# Editing a nanobody against a Knr4/Smi1-like protein

The target was a Knr4/Smi1-like domain-containing protein from Actinoalloteichus.

Target sequence: MEVLTQWNRILQWSARYAPGTHAQLADGASRADIEAAERDLGFEVNPELRTWWSVCDGTREGRFAELFPPFYTPCGPAESVRSWLVSKTIWQDAWELPDTGRLAGSWAHGYHPRFVPIAFDGLGNHLVIDLRPGPRRGAVLEWDHELCHVEEPRWPSLAGLFSDVAQALETGSVIDHSRAWVDPDGQIDWQIGNWTETGSPGR

Starting nanobody, numbered sequentially along the chain: QVQLAESGGGLVQPGGSLRLSCSASGGTRNFYVMGWYRQAPGKQRELVASITSFPVITTNYADSVKGRFTISRDNVEKRVYLEMNNLKPEDTAVYYCNAKYNDKDYWGQGTQVTVSS

Structure prediction before any mutation:
């Protein structure tokens, strides 16, 4: 419920003010597609992510909708699993390193098998849901392909991410050093900078 | 407004080499597909080489340039390069930088490459 409330703020804003980005989003994934993804993962996703995928199956094939700063396009369950399988193959030996924490939100070396991709920047970085057990299960992390580890969650949940993005879109405020700008084709292009609290580009 | 700017064209003798460069400015957006096209007088613009950065780096070349031309990119500087070796008179054309985002193509102004004795 909360995740859909915050997601709908983003959808309403983008339909009106960034229609080029909004047009790239796909309708929700079917229950069968979500269940297939869970079978391939070998575990169920949390209820929040399942609910969001039921209304957002990422984008139309080959398209980008950079709704999450600075460059992230949402993905649906099938694309999430495809990316997860590649990462699992690359990083499977790293999961046994002694400094990788067992609880969601703790340190992880490499790409943990309980990291479920939900957005891509197209350069090897992901936003993931941390589905390790514990009180921070469902947190949103940024996995950076150059750092190859995760230290702290960026948001406590999908709803938290969506709430912050919606606020930034609706008010023009800064989120993660970025401010939304919409190009002449109605597509979001997050502007990265040293922004002031008034919403002006950094001087 | 994203703008693409080419450089490195010029006049060169057959068998010579040139290096074209293209930079993107006027925005922070990543372009996941960039490439080079060329257009000779009286001909349609044709793909020379393209490079895709996602999910892995993938290159594609026109048959006429394979083994002689190399495309590469620098994602940090938002540049794409075309190293052209063993140039032939038939490589003479205006070379255009291209970047793609969804249904939109972005084009540079073009740079002339002339291969002549």
């Amino acid at each position: 419920m909360e995740v859909l409330t915050q997601w709908n703020r983003i959808l309403q804003w983008s339909a009106r003010y960034a229609p080029g980005t909004h047009a790239q989003l796909a309708d929700g994934a079917s229950r069968a597609d979500i269940e297939a993804a869970e079978r391939d993962l070998g575990f169920e996703v949390n209820p929040e992510l399942r609910t969001w995928w039921s209304v957002c199956d990422g984008t139309r094939e080959g398209r980008f909708a950079e709704l999450f700063p600075p460059f992230y396009t949402p993905c649906g369950p099938a694309e999430s699993v495809r990316s997860w399988l590649v990462s699992k193959t690359i990083w499977q030996d790293a999961w046994e390193l002694p400094d990788t924490g067992r609880l969601a939100g703790s340190w992880a070396h490499g790409y943990h098998p309980r990291f479920v991709p939900i957005a891509f920047d197209g350069l090897g970085n992901h936003l993931v849901i941390d589905l390790r057990p514990g009180p921070r299960r469902g947190a949103v992390l940024e996995w950076d392909h150059e750092l190859c580890h995760v230290e702290e969650p960026r948001w406590p949940s999908l709803a938290g991410l969506f709430s912050d993005v919606a606020q930034a879109l609706e008010t023009g405020s800064v989120i993660d050093h970025s401010r939304a700008w919409v190009d002449p084709d109605g597509q979001i292009d997050w502007q990265i900078g040293n922004w002031t609290e008034t919403g002006s580009p950094g001087r | 407004q994203v703008q693409l700017a080419e450089s490195g064209g010029g006049l060169v003798q057959p068998g010579g080499s040139l290096r074209l460069s293209c930079s993107a400015s006027g925005g922070t957006r990543n372009f996941y597909v960039m490439g080079w096209y060329r257009q000779a007088p009286g001909k349609q613009r044709e793909l020379v080489a393209s490079i895709t950065s996602f999910p892995v780096i993938t290159t594609n070349y026109a048959d006429s340039v394979k083994g002689r031309f190399t495309i590469s990119r620098d994602n940090v500087e938002k540049r794409v390069y075309l190293e052209m070796n063993n140039l032939k008179p038939e490589d003479t054309a205006v070379y255009y930088c291209n970047a793609k985002y969804n249904d939109k193509d972005y084009w540079g102004q073009g740079t002339q490459v002339t291969v002549s004795s």

All structures and outcomes here were computed, and none was measured.

## G27S+Y101S

The binder's Gly27, in CDR1, only grazed the target's Asp189, while Tyr101, in CDR3, rested against Phe64, Glu66 and Gln187. With both changed to serine, the predicted grip loosened, and the starting design remained the baseline. The mutant could not be placed reliably on the target. Serine was probably too short to reach Tyr101's partners, though either edit could have been responsible.

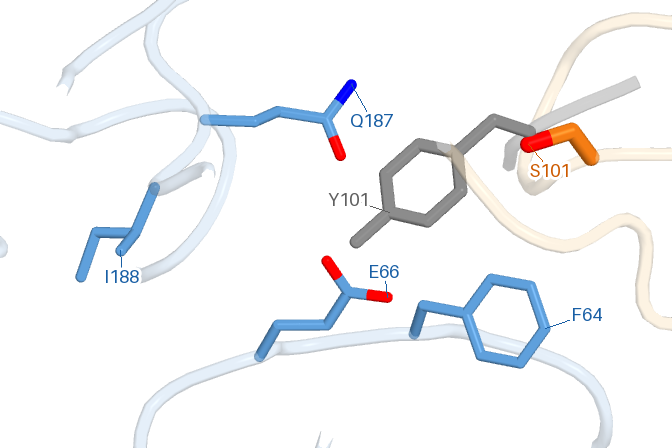
Y101S near the target's Phe64, Glu66 and Gln187, with the old side chain gray, the new one orange and target residues blue. Here and below, any dashes link polar atoms that lie close in one sampled model; the text counts only contacts that most of the models share.

## R29K+Y101P

The binder's Arg29 formed a salt bridge with the target's Asp183 and hydrogen bonds with Asp189 and the Ile188 backbone. It became lysine, and Tyr101 became proline. Affinity was estimated to be far below the baseline's, and no dependable pose emerged. Lysine kept the positive charge, so the likelier culprit was proline, which removes a long side chain and constrains the loop.

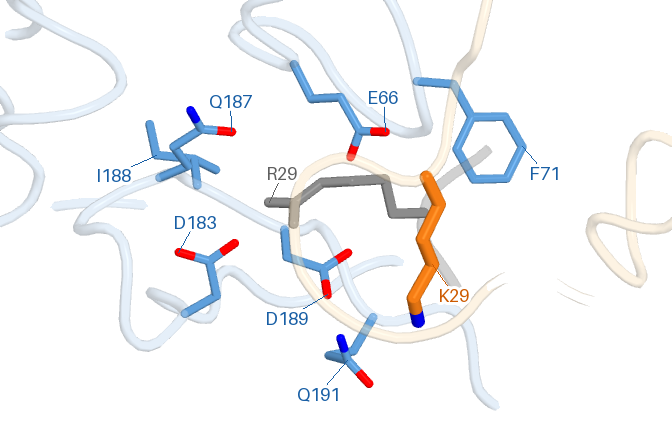
R29K near the target's Asp183, Ile188 and Asp189.

## R29N+N102R

This mutant replaced Arg29 along with the binder's Asn102, which lay against the target's Arg63 and hydrogen-bonded to Gln187 and the Phe64 backbone. Predicted engagement waned sharply, leaving the binding mode uncertain. Asparagine at 29 could not form a salt bridge with Asp183, and arginine at 102 may have been repelled by Arg63.

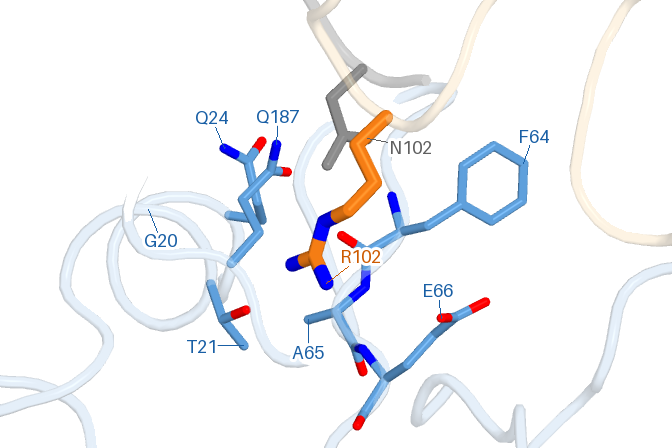
N102R, laid onto the baseline's pose, near the target's Phe64, Glu66 and Gln187.

## G27D+T28I

Next to Gly27, the binder's Thr28 hydrogen-bonded to the target's Asp189 and the Trp190 backbone. Changing the pair to aspartate and isoleucine greatly loosened the modelled grip. No trustworthy complex was obtained, but chemistry suggested two causes: aspartate brought a like charge toward Asp189, and isoleucine had no side-chain group for hydrogen bonding.

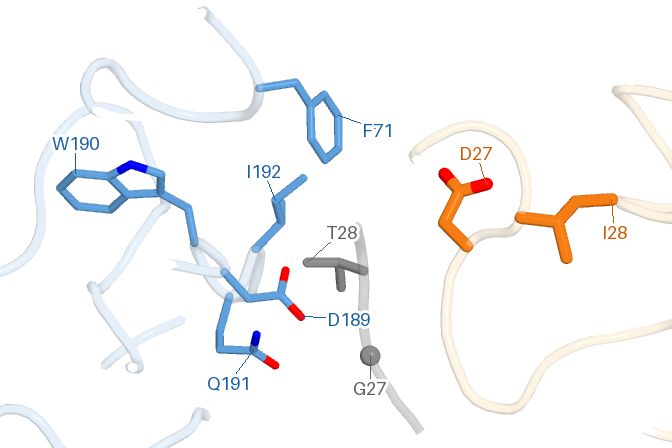
G27D+T28I, laid onto the baseline's pose, near the target's Asp189 and Trp190.

## N102R+D103T

The binder's Asn102 and Asp103 both met the target's Arg63, the aspartate through a salt bridge. With arginine and threonine in their places, estimated affinity fell far below the baseline's. The pose was unresolved. Removing a negative charge and adding a positive one probably made CDR3 a poor neighbor for Arg63.

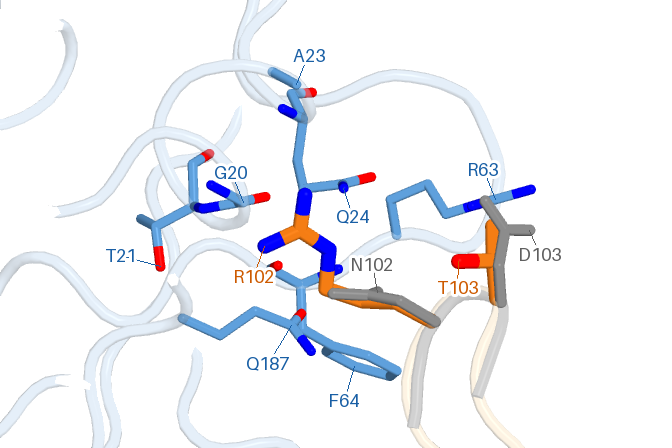
N102R+D103T, laid onto the baseline's pose, near the target's Arg63, Phe64 and Gln187.

## T28W+F54Y+N102L

These edits replaced the binder's hydrogen-bonding Thr28 and Asn102, plus Phe54 in CDR2, which leaned on the target's Gly122. Computed engagement dropped steeply, and the mutant found no convincing position. Trading small polar side chains for larger hydrophobic ones at 28 and 102 may have cost hydrogen bonds. The effect of tyrosine at 54 could not be separated out.

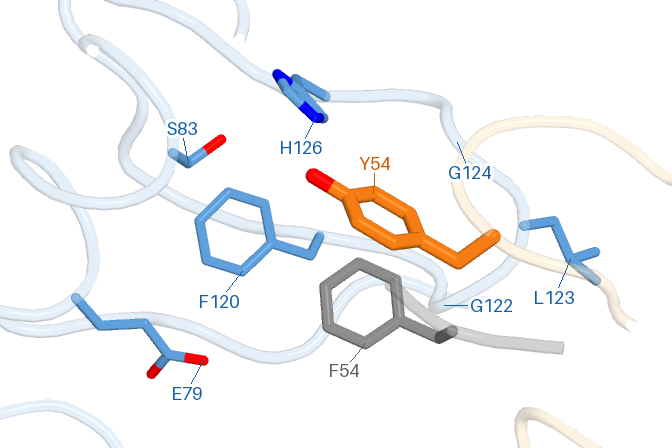
F54Y near the target's Phe120, Gly122 and Leu123.

## N102F+K104N

Here Asn102 was replaced together with the binder's Lys104, which formed a salt bridge with the target's Asp185. The predicted grip became much looser, with no reliable pose to inspect. Phenylalanine could not supply Asn102's side-chain hydrogen bonds, and asparagine lacked the charge to pair with Asp185, so both edits may have contributed.

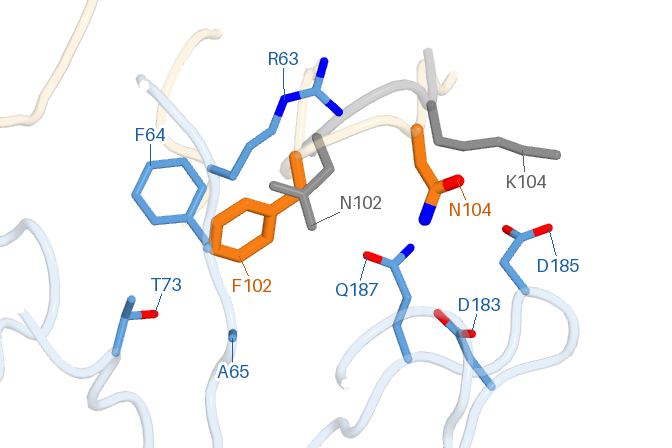
N102F+K104N, laid onto the baseline's pose, near the target's Arg63, Phe64 and Asp185.

## Y101F+D103P

This mutant removed the hydroxyl of the binder's Tyr101, beside the target's Glu66 and Gln187, and put proline in place of Asp103, the partner of Arg63. Its estimated affinity was far lower than the baseline's, and its placement was uncertain. Position 101 may have needed a polar tip, or proline may have distorted CDR3 while removing the salt bridge.

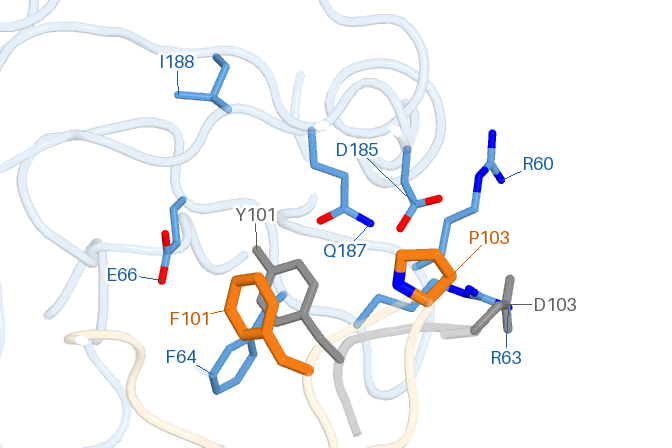
Y101F+D103P near the target's Arg63, Phe64, Glu66 and Gln187.

## T28N+R29K

The binder's Thr28 and Arg29, which held the target's Asp183 and its strand from Ile188 to Trp190, became asparagine and lysine. Predicted engagement intensified, and this mutant became the baseline.

Asn28 hydrogen-bonded to the backbones of the target's Pro70 and Trp190, touched Ile192, and bonded to Asp189 through its own backbone. Lys29 kept the Asp183 salt bridge but lost arginine's other contacts, while the binder's Phe54 gained contact with Leu123 and Gly124. An amide can both donate and accept hydrogen bonds, which probably suited this exposed backbone, although neither edit was tested alone.

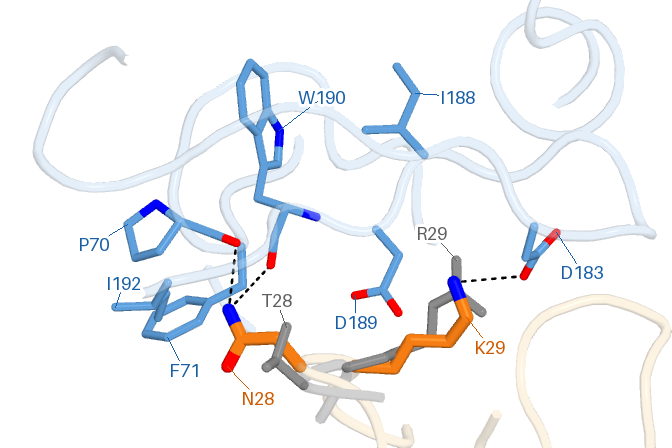
T28N+R29K near the target's Pro70, Asp183, Asp189, Trp190 and Ile192.

## P55Y+Y101R

The binder's Pro55, in CDR2, scarcely reached the target's Glu79, and Tyr101 still lay against Phe64, Glu66 and Gln187. Changing them to tyrosine and arginine greatly tightened the modelled grip, and both edits entered the baseline.

Tyr55 nestled against the target's Glu79, Arg82 and Phe120, hydrogen-bonding to Arg82 and, through its backbone, to Ser83. Arg101 stayed against Phe64 while forming a salt bridge with Glu66 and a hydrogen bond with Gln187. The gain plausibly came from filling an underused helical surface and pairing an acidic residue with a positive charge. Elsewhere, the binder's Tyr32 gained a hydrogen bond to Glu61 and Lys29 one to the Ile188 backbone, while Asn28 lost its new contacts with Pro70, Asp189 and Ile192.

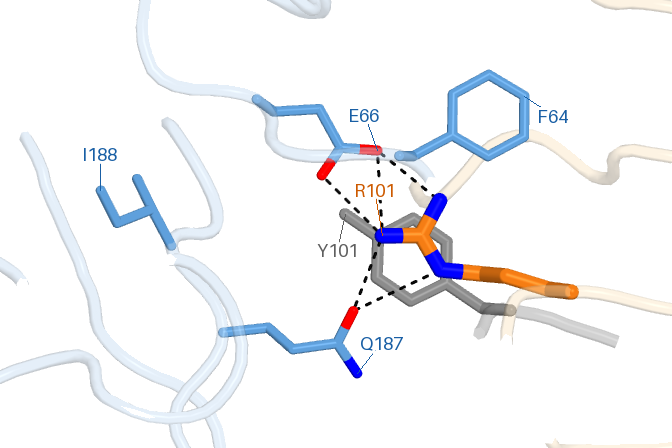
Y101R near the target's Phe64, Glu66 and Gln187.

## Y32D+I57V

The binder's Tyr32, in CDR1, hydrogen-bonded to the target's Glu61 and touched Gly62, while Ile57, in CDR2, rested on Leu123. With aspartate and valine there, affinity was estimated to be far lower, so the baseline stood.

Asp32 touched Gly62 and Phe64 but lost the Glu61 bond, and Val57 made no lasting contact. The binder's Phe54 also let go of Glu61 and Arg63, although framework Asn75 gained a bond to the Gly122 backbone. Shortening both side chains probably thinned the packing in this setting.

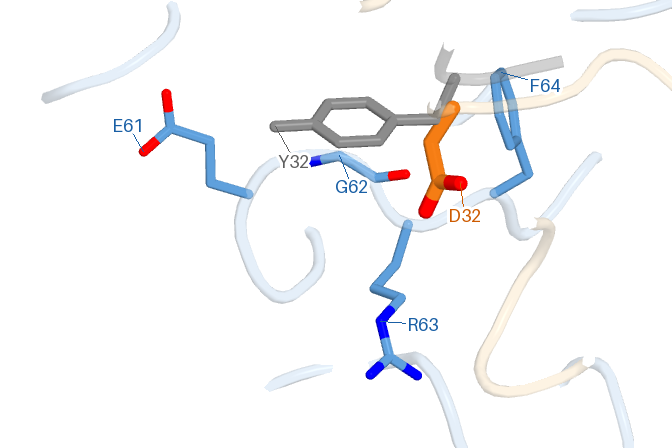
Y32D near the target's Glu61, Gly62 and Phe64.

## Y32D+T52D+F54R

Tyr32, the partner of the target's Glu61, again became aspartate. The binder's Thr52, which had no stable target contact, did too, and arginine replaced Phe54, which lay along Glu61 to Phe64 and against Phe120. Computed engagement intensified, and all three edits were carried forward.

Arg54 formed a salt bridge with the target's Glu79 and a hydrogen bond to the Gly62 backbone. Asp32 rested against Phe64, and Asp52 made no persistent contact. The binder's Lys29 gained a salt bridge with Glu66, and Asn28 bonded to Asp189 and the Trp190 backbone, while Tyr55 lost its Arg82 packing and its bond to Ser83. Arginine's fit with Glu79 was a plausible but unproven cause. Y32D had now appeared on both sides of the baseline, so its value seemed to depend on the accompanying edits.

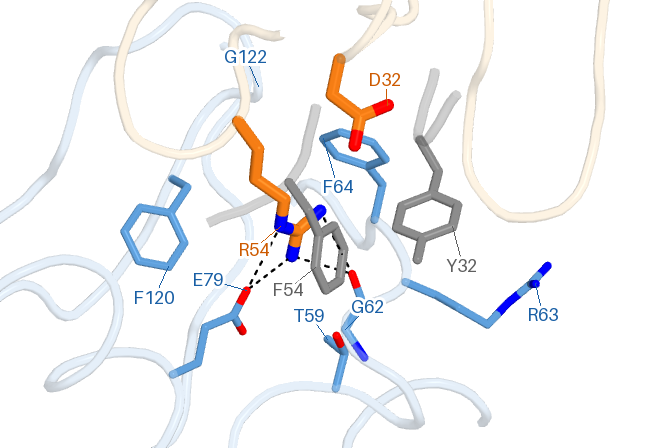
Y32D+F54R near the target's Gly62, Phe64 and Glu79.

## Y55E+R101L

The binder's Tyr55 now hydrogen-bonded to the target's Glu79, lay against Ser83 and Phe120, and bonded to His126 through its backbone. Arg101 touched Phe64 and paired with Glu66. Substituting glutamate and leucine greatly loosened the predicted grip, and no credible pose remained. Glutamate probably met repulsion from Glu79, and leucine could not pair with Glu66.

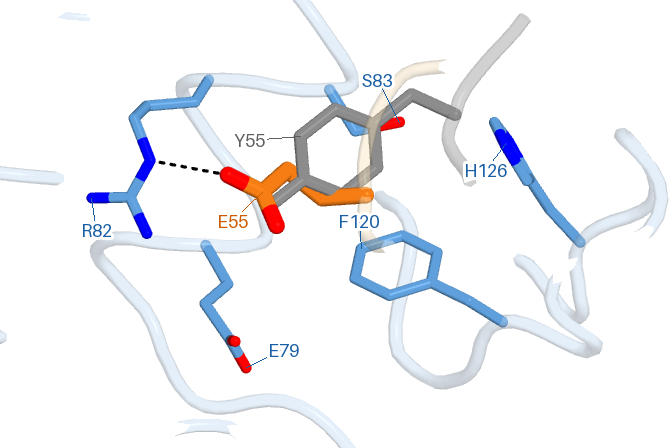
Y55E near the target's Glu79, Ser83, Phe120 and His126.

## N28L+N30K+Y55V

This mutant replaced Tyr55, the binder's Asn28 beside the target's Asp189 and Trp190, and Asn30, which touched Phe71 and Leu123 and hydrogen-bonded to the Asp121 backbone. Its estimated affinity was far below the baseline's, and the complex could not be modelled with confidence. Leucine and valine offered no side-chain hydrogen bonds, and lysine may have been too long for Asn30's site.

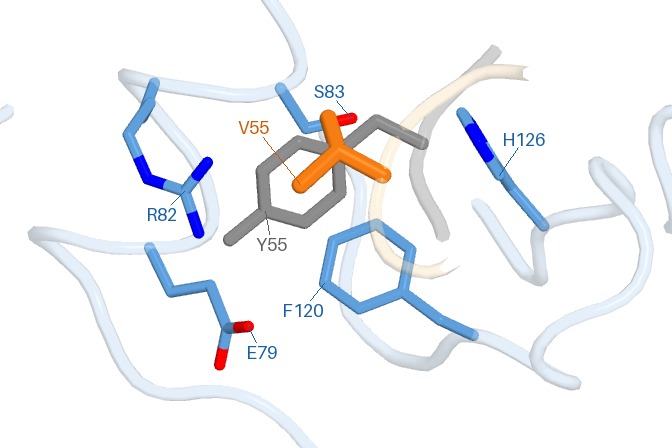
Y55V near the target's Glu79, Ser83 and Phe120.

## Y55F+I57N

These edits removed the hydroxyl of the binder's Tyr55, the partner of the target's Glu79, and put a polar residue in place of Ile57, which now rested against His145. Predicted engagement waned sharply, leaving the pose in doubt. Keeping the ring at 55 was not enough in this pairing. The lost hydrogen bond, lost hydrophobic packing at 57, or both may have been responsible.

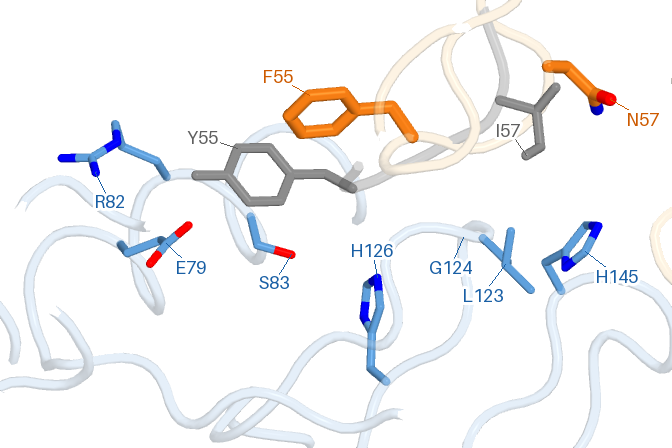
Y55F+I57N, laid onto the baseline's pose, near the target's Glu79, Ser83 and His145.

## N30F+F31Y+D32A

In the binder's CDR1, Asn30 met the target's Phe71, Asp121 and Leu123, Phe31 brushed Gly122 and Leu123, and Asp32 touched Phe64. With phenylalanine, tyrosine and alanine in their places, the modelled grip loosened greatly. No reliable pose was found. Losing Asn30's bond to the Asp121 backbone was one possible cause, but three adjacent edits could also have reshaped the loop.

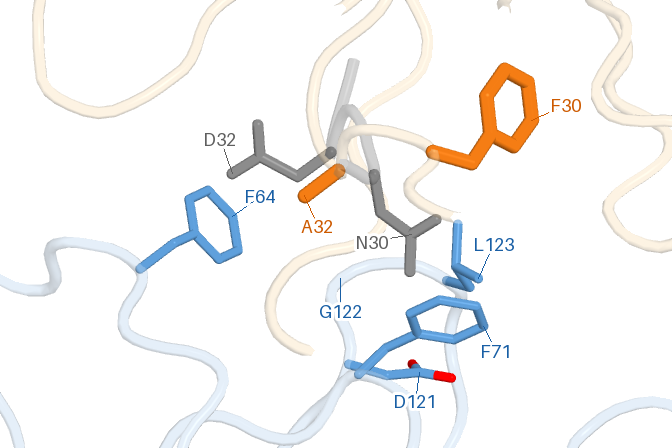
N30F+D32A near the target's Phe64, Phe71, Asp121 and Leu123.

## The final design and what the target favored

The best design overall carried T28N+R29K+Y32D+T52D+F54R+P55Y+Y101R. It was predicted to bind far better than the start, with a confidently modelled interface.

Final sequence: QVQLAESGGGLVQPGGSLRLSCSASGGNKNFDVMGWYRQAPGKQRELVASIDSRYVITTNYADSVKGRFTISRDNVEKRVYLEMNNLKPEDTAVYYCNAKRNDKDYWGQGTQVTVSS

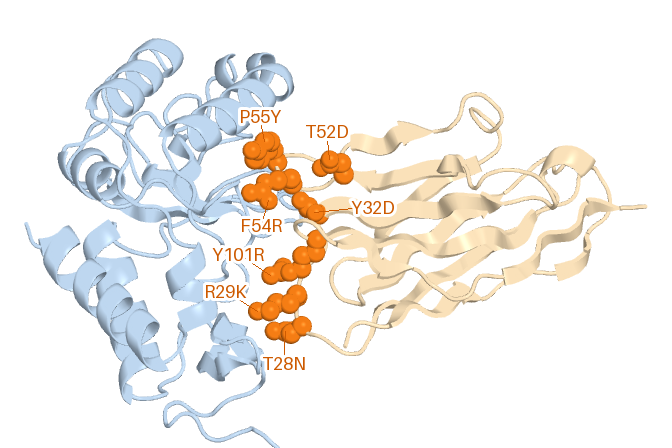
The whole final complex, with the target pale blue, the binder pale orange and side chains that differ from the start as orange spheres.

The predictions favored long, positive side chains facing the target's acidic residues: the binder's Lys29 toward Asp183 and Glu66, Arg54 toward Glu79, and Arg101 toward Glu66. They also favored small polar residues beside exposed target backbone, with Asn28 at Trp190, Asn30 at Asp121, Ser53 at Gly122 and Asn102 at Phe64.

In CDR2, the favored arrangement paired tyrosine at 55, offering a ring to the target's Phe120 and a hydrogen bond to Glu79, with hydrophobic neighbors: Val56 against Val86 and Ile90, and Ile57 against His145. The binder's Asp32 and Asp52 had no clear benefit of their own, and Asp103 ended up near the like-charged Glu61.

Since every mutant combined edits, the warnings are inferences. The predictions argued against hydrophobic replacements at the binder's positions 28, 30 and 102, arginine at 102, and proline at 101 or 103. They also disfavored losing the positive charge at 29, placing a short or nonpolar side chain at 101, and giving up Tyr55 or Ile57.